Single replacements in a nanobody against the SufBD family protein PH0883

The target was the iron-sulfur cluster assembly SufBD family protein PH0883 from Pyrococcus horikoshii.

Target sequence: MLLNGEDGSMTIKINHVKEYEALVEIYKKEGLDTSLFGNRIAAIIISGDKIIGLNSVPGVKIRGEEVENGVKADIEIADNVKLPFPIHLCTGYLRSEGYQKVIFNIKIGKNSIVKFTSHCIFPYAKDFSHEALTSIKVGENSWVSYEDEHIHGEGVRMISKTEIELNKNARYTGKFSLTKHRAKELKLEMIANLGERSVLELESKVKAVKDDSVEVREVAYLKGAYSRANLKSTVIAFDEARANVVNEAYGFGDYAKGHVECHEIVKGNADVQTVPLLRVKNDKAELTHEASIGRINEAQLMQLMAKGLTDEEATELIIRGLLGEY

Starting nanobody (VHH), numbered sequentially along the chain: EVQLVESGGGLVQPGGSLTLSCAASGFTFSKYFLGWYRQAPGKKRELVAGITRGGTTLYMDSVEGRFTISRDNAKNSVYLQMNSLRAEDTAVYYCAAKIWYHPNWDYWGQGTLVTVSS

Here is the predicted structure of the unmutated complex.
Amino acid sequence: MLLNGEDGSMTIKINHVKEYEALVEIYKKEGLDTSLFGNRIAAIIISGDKIIGLNSVPGVKIRGEEVENGVKADIEIADNVKLPFPIHLCTGYLRSEGYQKVIFNIKIGKNSIVKFTSHCIFPYAKDFSHEALTSIKVGENSWVSYEDEHIHGEGVRMISKTEIELNKNARYTGKFSLTKHRAKELKLEMIANLGERSVLELESKVKAVKDDSVEVREVAYLKGAYSRANLKSTVIAFDEARANVVNEAYGFGDYAKGHVECHEIVKGNADVQTVPLLRVKNDKAELTHEASIGRINEAQLMQLMAKGLTDEEATELIIRGLLGEY
Amino acid sequence: EVQLVESGGGLVQPGGSLTLSCAASGFTFSKYFLGWYRQAPGKKRELVAGITRGGTTLYMDSVEGRFTISRDNAKNSVYLQMNSLRAEDTAVYYCAAKIWYHPNWDYWGQGTLVTVSS
């Protein structure tokens, strides 16, 4: 069934009540915010190739189309919209095997303030491939935040590509987190084009364990004068995991300013490579980078265990210290 | 088959000394953290002393200065020299081994009783 949200619509259509309720229970079990399923939240709730929930609010128009192996959604925020609650994007897959493709086209008008909370919910996946394509266009003077936290089973292969376009004075803050569940195979790519006086802040945090393979690429094109970008990647890698992180910044605009920050924490035999690629194309632009690599020290680990901590507790404490997180 | 076999436990007077030994087989000994745990009746098992692959030693506060852990990779053995024994050191002592980055200890011995009393 095809579900469409209309600008100004207050009607929620739920066609798969049991599957919808299963997603809510997973949020509860995992400690995610269940208020995101409330009546006042603009939302699209996807399970497999079905739209199982859709809600619009004044100023937010959501159209969804069920397609082969997935869903395509268009999300439009009008000019001059300040939302008191986040827009909820829930992408679920409750089977153990298969493939899902999701396409989000998001356009934010001028002078608007909105927050997105996105969750990918694949708790039972053992042999599952997920492809996500996201396009986000932010209108002049608008401020967008986008938080993305994932729940994965043990066998997810994920490719996610996001393109961000920031118009004059636009601001975008994005956060991605996959640290409590298995990454297995993960490819993330985020490419942003920054207009005049726009501000981009991207933060990604990934934990890789066992034989996980993680690739992260974040790119900022600072095209406008006085544009600013901050790209921060944190990779925690245990066991025999492999991670490759490439952060790129290109300074084109007068007085453009970019900063790239990479932090690695390694325990065991994991192999992590981070590569900053900074290209200054304007003599009035400034690009900088910072990198840190912390290895968990064997003696420090045992010392904390001798004070009564478990290996996991001691490891977490050392990681917090290495990242400056208290 | 992996085995960790403790020996050297027994009854000793306060202020006395004992040496515990743990003989290991069935794994590549030199690649493991080694440790001695103890458990007194009604209490949680606690790490008393540990030694890394490179020979760095770590001790719980109450035994530091009195106990010495050592390893002999040629003999696949780890030792705990216990001096200046006190009544509160009375416990079953367990030898344990782990790959250093594993979250749990991989192998445990059966334990040897140490009793400190007059």
């Amino acid at each position: 069934m095809l579900l469409n949200g209309e600008d100004g619509s207050m009607t929620i259509k739920i066609n798969h009540v049991k599957e919808y309720e299963a997603l809510v229970e997973i949020y509860k079990k995992e400690g995610l915010d269940t208020s995101l399923f409330g009546n006042r939240i603009a939302a699209i709730i996807i399970s497999g190739d079905k739209i199982i929930g859709l809600n619009s609010v004044p100023g937010v128009k959501i159209r969804g189309e069920e397609v082969e192996n997935g869903v395509k959604a268009d999300i439009e925020i009008a000019d001059n919209v300040k939302l008191p609650f986040p827009i909820h994007l829930c992408t679920g897959y409750l089977r153990s095997e298969g493939y899902q493709k999701v396409i989000f086209n998001i356009k934010i008008g001028k002078n608007s303030i909105v927050k997105f909370t996105s969750h990918c919910i694949f708790p039972y996946a053992k042999d599952f491939s997920h492809e996500a394509l996201t396009s986000i266009k932010v209108g002049e003077n608008s401020w967008v935040s986008y938080e993305d936290e994932h729940i994965h089973g043990e066998g997810v292969r994920m490719i996610s590509k996001t393109e961000i376009e920031l118009n004059k004075n636009a601001r975008y803050t994005g956060k991605f987190s996959l640290t409590k569940h298995r990454a297995k195979e993960l490819k993330l790519e985020m490419i942003a084009n920054l207009g005049e006086r726009s501000v981009l802040e991207l933060e990604s945090k990934v934990k890789a364990v066992k034989d996980d393979s993680v690739e992260v690429r974040e790119v900022a094109y600072l095209k406008g004068a006085y544009s600013r970008a901050n790209l921060k990647s944190t990779v925690i890698a245990f066991d025999e995991a492999r991670a490759n992180v490439v952060n790129e910044a290109y300074g084109f605009g007068d007085y453009a300013k970019g900063h790239v920050e990479c932090h690695e924490i390694v325990k065991g035999n994991a192999d992590v490579q981070t590569v900053p690629l900074l290209r200054v194309k304007n003599d009035k632009a400034e690009l900088t980078h910072e990198a840190s690599i912390g290895r968990i020290n064997e003696a420090q680990l045992m010392q904390l265990m001798a004070k009564g901590l478990t290996d996991e507790e001691a490891t977490e404490l050392i990681i917090r210290g290495l990242l400056g997180e208290y | 088959e992996v085995q960790l076999v403790e020996s050297g436990g027994g009854l000793v007077q306060p202020g006395g000394s004992l040496t515990l030994s743990c003989a290991a087989s069935g794994f590549t000994f030199s690649k493991y953290f080694l440790g001695w745990y103890r458990q007194a009746p009604g209490k949680k098992r606690e790490l008393v002393a540990g030694i890394t692959r490179g020979g760095t030693t770590l001790y719980m506060d109450s035994v530091e200065g009195r106990f010495t852990i050592s390893r002999d990779n040629a003999k696949n053995s780890v030792y705990l020299q216990m001096n200046s024994l006190r009544a509160e050191d009375t416990a079953v002592y367990y030898c344990a081994a782990k790959i250093w980055y594993h979250p749990n200890w991989d192998y445990w011995g059966q334990g040897t009783l140490v009793t400190v009393s007059s």

All structures and binding outcomes described here are computational predictions, and none was measured in an experiment.

Mutant 1. H102P ranked far lower than the starting design. In CDR3 of the binder, H102 had only grazed target D311, yet with proline there the nanobody could not be placed reliably on the target. So faint a contact hardly explains the drop. More likely, proline's rigid ring and missing backbone NH disturbed the shape of the loop. The starting design remained the running best.

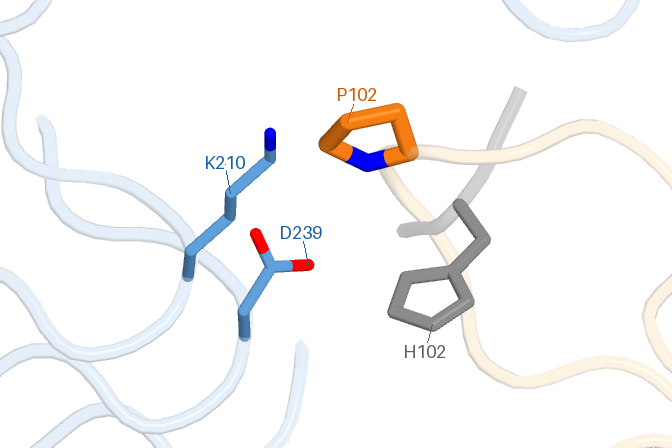
H102P near target K210 and D239, with the old binder laid onto the new pose, the old side chain in gray, the new one in orange and target residues in blue. Only one of the repeated predictions is pictured each time, with dashes for its possible hydrogen bonds; the discussion ignores those that don't recur across predictions.

Mutant 2. H102A left predicted affinity essentially unchanged. Alanine, like histidine, only brushed target D311. Elsewhere, binder T52 and the R53 backbone picked up contacts with target E298, and binder K98 met target M305, while binder W100 lost its hydrogen bond to E298 and its packing on L301. The histidine ring appeared dispensable, but removing it brought no advantage, and the replacement was not kept.

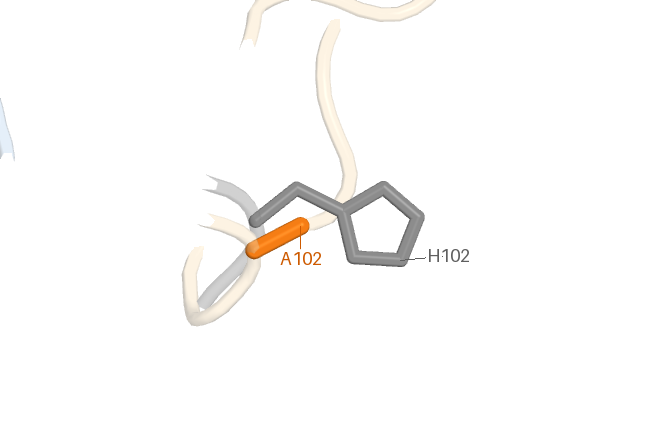
H102A in close-up, with no target residue near enough to be drawn.

Mutant 3. For W100T, the predicted effect was strongly negative. This CDR3 tryptophan had rested against target K267, G268, I296, E298 and L301 and donated a hydrogen bond to E298. The threonine mutant gave no trustworthy complex, probably because its short side chain could not span the surface covered by the broad indole ring.

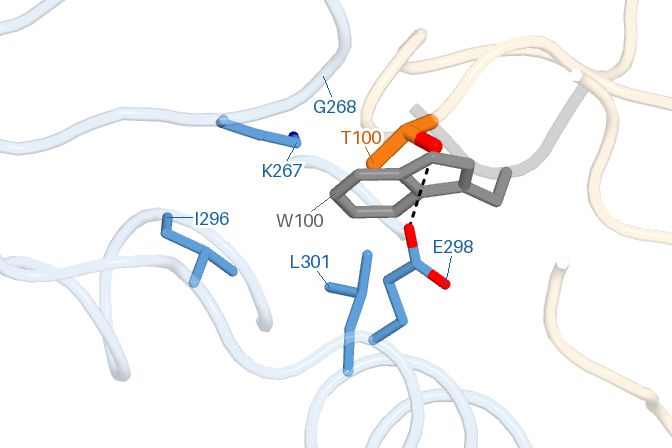
W100T beside target K267, G268, I296, E298 and L301.

Mutant 4. H102R outperformed the starting design in silico and became the running best. In place of the marginal contact with target D311, arginine formed a salt bridge with E240, in an acidic target loop that suits a long, positively charged side chain. Binder T52 and the R53 backbone gained contacts with target E298, and binder W100 lost its hydrogen bond to it. Those shifts had also accompanied the neutral H102A, so the salt bridge was the likelier source of the gain.

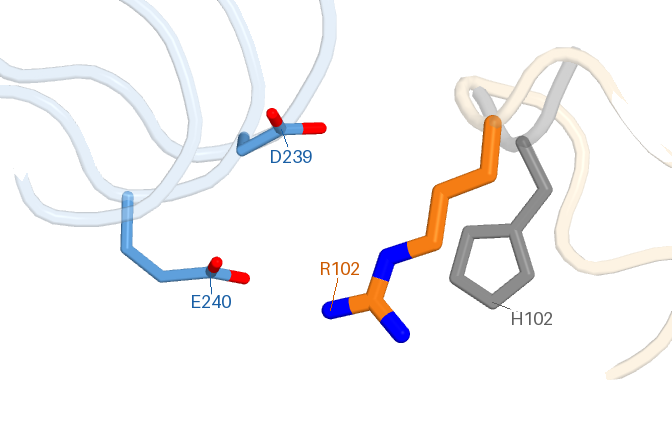
H102R with target D239 and E240.

Mutant 5. With W105L, made on the H102R background, the modelled interface deteriorated sharply. Binder W105, in CDR3, had lain against M305 on a target helix, and no convincing binding mode emerged with leucine. Hydrophobic character alone was apparently insufficient. The large aromatic face may have been needed to meet the methionine, to support CDR3, or both.

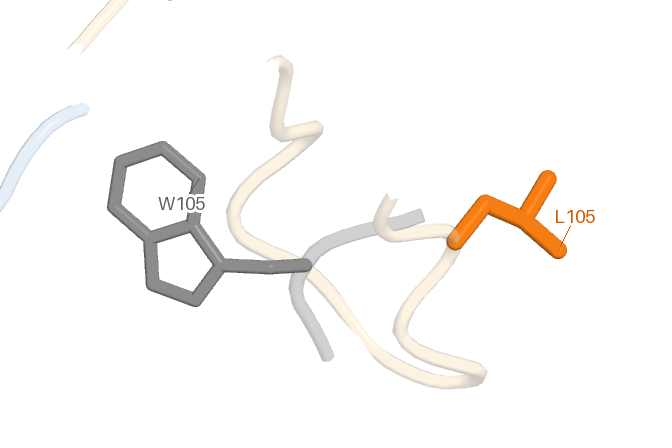
W105L, with the old binder superimposed on the new pose and no target residue close enough to be drawn.

Mutant 6. W100Y gave much lower predicted affinity. In the running best, binder W100 contacted target K267, I296, E298 and L301, whereas tyrosine left the nanobody's placement uncertain. This replacement is often considered conservative, but a single ring with a hydroxyl tip presumably fitted this partly hydrophobic patch less well than the fused rings of tryptophan.

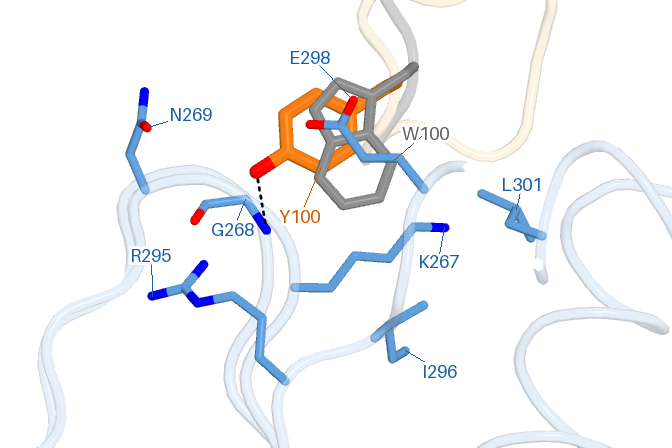
W100Y among target K267, G268, N269, R295, I296, E298 and L301.

Mutant 7. L58W underperformed in silico by a wide margin. The CDR2 leucine had sat against A299, M302 and Q303 on the target helix, and no dependable complex was obtained with tryptophan. A plausible reading is that the binder lay too close to the helix here to accommodate such a bulky ring.

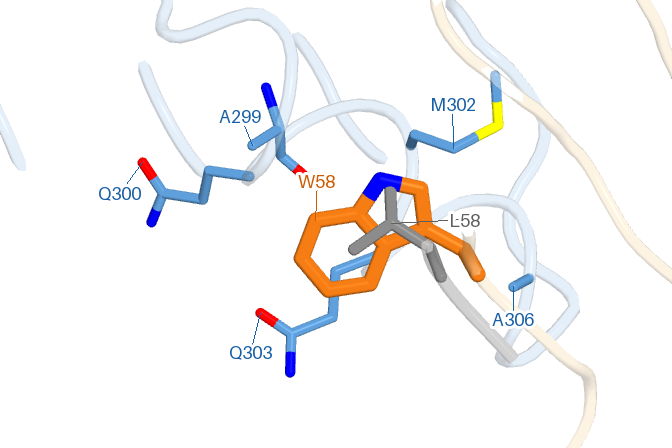
L58W next to target A299, Q300, M302, Q303 and A306.

Mutant 8. The predicted effect of L58V was positive, making L58V/H102R the running best. Valine retained the contacts with target M302 and Q303 and exchanged A299 for A306, while binder T56 took up the contact with A299. Taken with the tryptophan result, this suggested that a compact hydrophobic side chain let CDR2 settle more snugly along the helix.

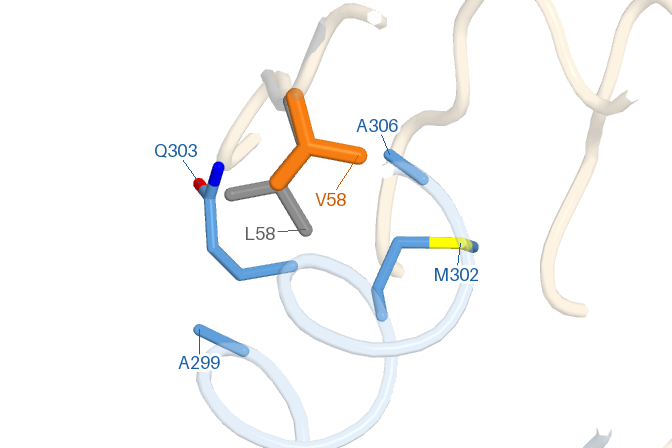
L58V facing target A299, M302, Q303 and A306.

Mutant 9. F33M ranked about level with the running best and was not carried forward. At this CDR1 position, methionine leaned on target E298 and M302 just as phenylalanine had, so the aromatic ring seemed unnecessary. Binder V58 and K98 lost their packing on target A306 and M305, respectively, and binder Y101 lost its hydrogen bond to target N269, all at little apparent net cost.

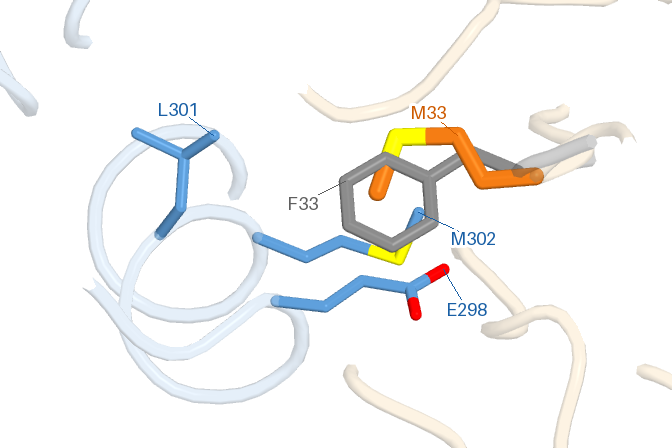
F33M alongside target E298, L301 and M302.

Mutant 10. Y101E made the modelled interface deteriorate severely. In CDR3, binder Y101 had nestled against target D239, K267, G268 and N269, with hydrogen bonds to E240 and N269 and a backbone hydrogen bond to K267. The glutamate mutant had no well-defined docking position. It removed the ring and introduced a negative charge near the target's acidic D239 and E240, and either change could have been responsible.

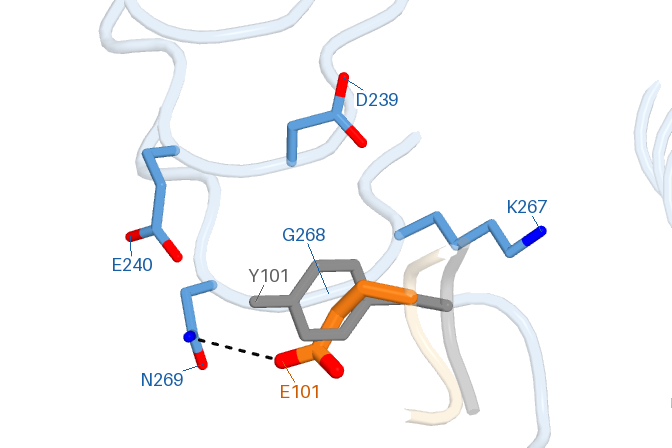
Y101E with target D239, E240, K267, G268 and N269.

Mutant 11. With F33T, predicted affinity was higher, and F33T/L58V/H102R became the running best. Phenylalanine had simply packed against target E298 and M302, whereas threonine hydrogen-bonded to E298 and still touched M302. Binder R53 added packing on E298 and binder W105 on M302, although binder K98 lost its contact with target M305. Threonine's hydroxyl and methyl groups probably suited a spot where a carboxylate lies beside a methionine.

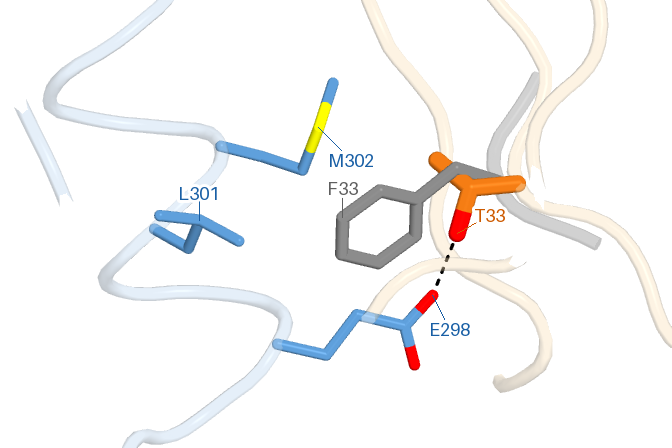
F33T near target E298, L301 and M302.

Mutant 12. W100N ranked far below the running best. Binder W100 had again covered target K267, G268, I296, E298 and L301, and asparagine yielded no credible bound arrangement. Asparagine can donate a hydrogen bond, as indole can, but offers little nonpolar surface. Together with the threonine and tyrosine mutants, this pointed to a need for tryptophan's particular size and shape.

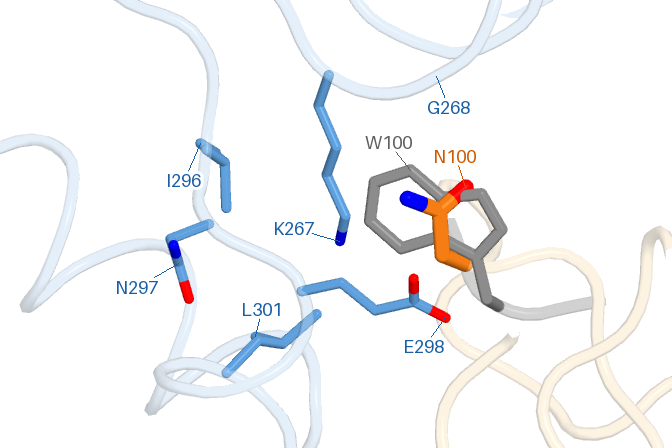
W100N amid target K267, G268, I296, N297, E298 and L301.

Mutant 13. K98T had a large negative predicted effect. Binder K98, near the start of CDR3, had formed a salt bridge with target D311, and with threonine the complex could not be modelled with confidence. A short, neutral side chain cannot reproduce that charge pair, which was the likeliest explanation, although a change in loop shape may also have contributed.

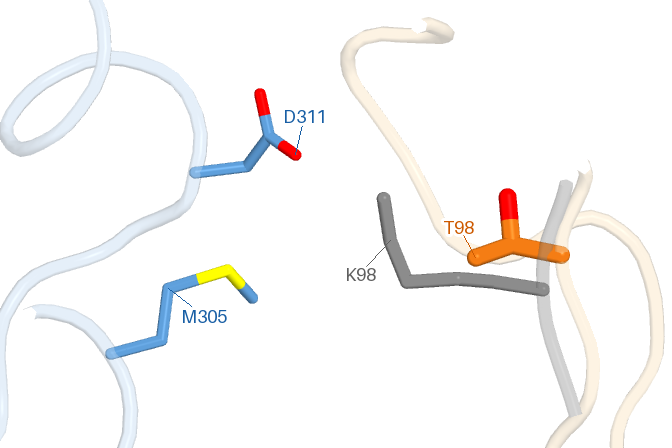
K98T beside target M305 and D311.

Mutant 14. T33H underperformed heavily in silico, so threonine stayed. Binder T33 had hydrogen-bonded to target E298 and touched M302, while histidine produced no reliable pose. Size alone could not explain this, since phenylalanine and methionine had both been tolerated. A rigid polar ring may have offered neither their hydrophobic packing nor threonine's hydrogen-bond geometry, but the contacts did not settle the matter.

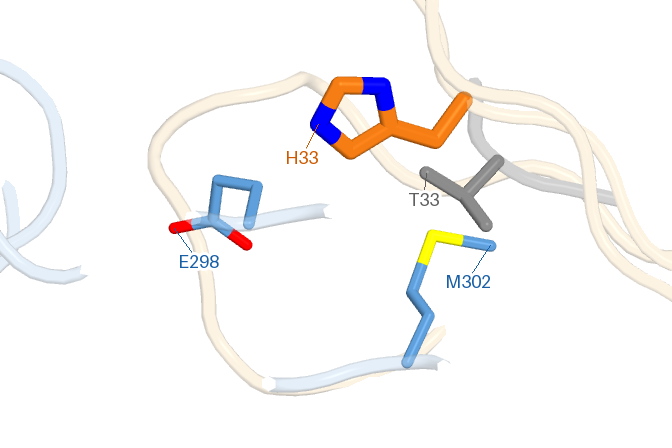
T33H with target E298 and M302.

The best design overall was F33T/L58V/H102R. It ranked far higher than the starting nanobody, and its interface was predicted with moderate confidence.

Final sequence: EVQLVESGGGLVQPGGSLTLSCAASGFTFSKYTLGWYRQAPGKKRELVAGITRGGTTVYMDSVEGRFTISRDNAKNSVYLQMNSLRAEDTAVYYCAAKIWYRPNWDYWGQGTLVTVSS

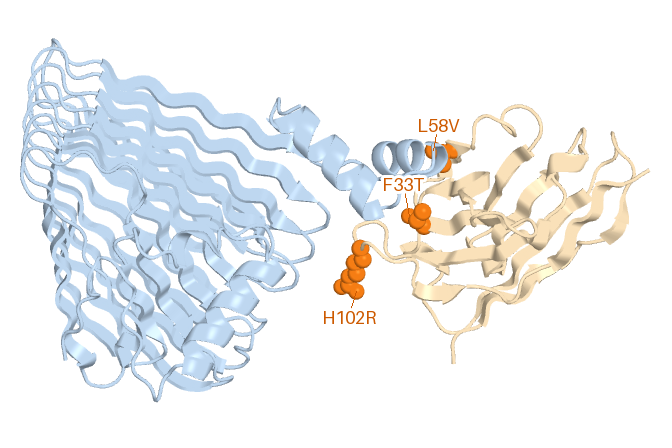
The whole final complex, with the target in pale blue, the binder in pale orange and the side chains of F33T/L58V/H102R as orange spheres.

Against this target, the predictions favored a binder that covered the helical stretch from E298 to K307 and reached across to the K267 region and the acidic D239 and E240 loop. The CDR3 aromatics appeared to carry much of the interface: W100 on the patch around target I296 and L301, Y101 between target K267 and E240, and W105 on target M302 and M305. Long, positively charged side chains were preferred opposite the target's carboxylates, with binder K98 paired to D311 and R102 to E240. Binder R53 formed a further salt bridge with target E298, and framework residues L47 and D61 met the helix from M305 to K307, though these three were never varied.

Along the helix, the models favored compact side chains, namely threonine at binder position 33 to hydrogen-bond with target E298, and valine at 58 for close packing. They argued against smaller side chains at binder positions 100 and 105, glutamate at 101, giving up the lysine at 98, proline at 102, tryptophan at 58 and histidine at 33.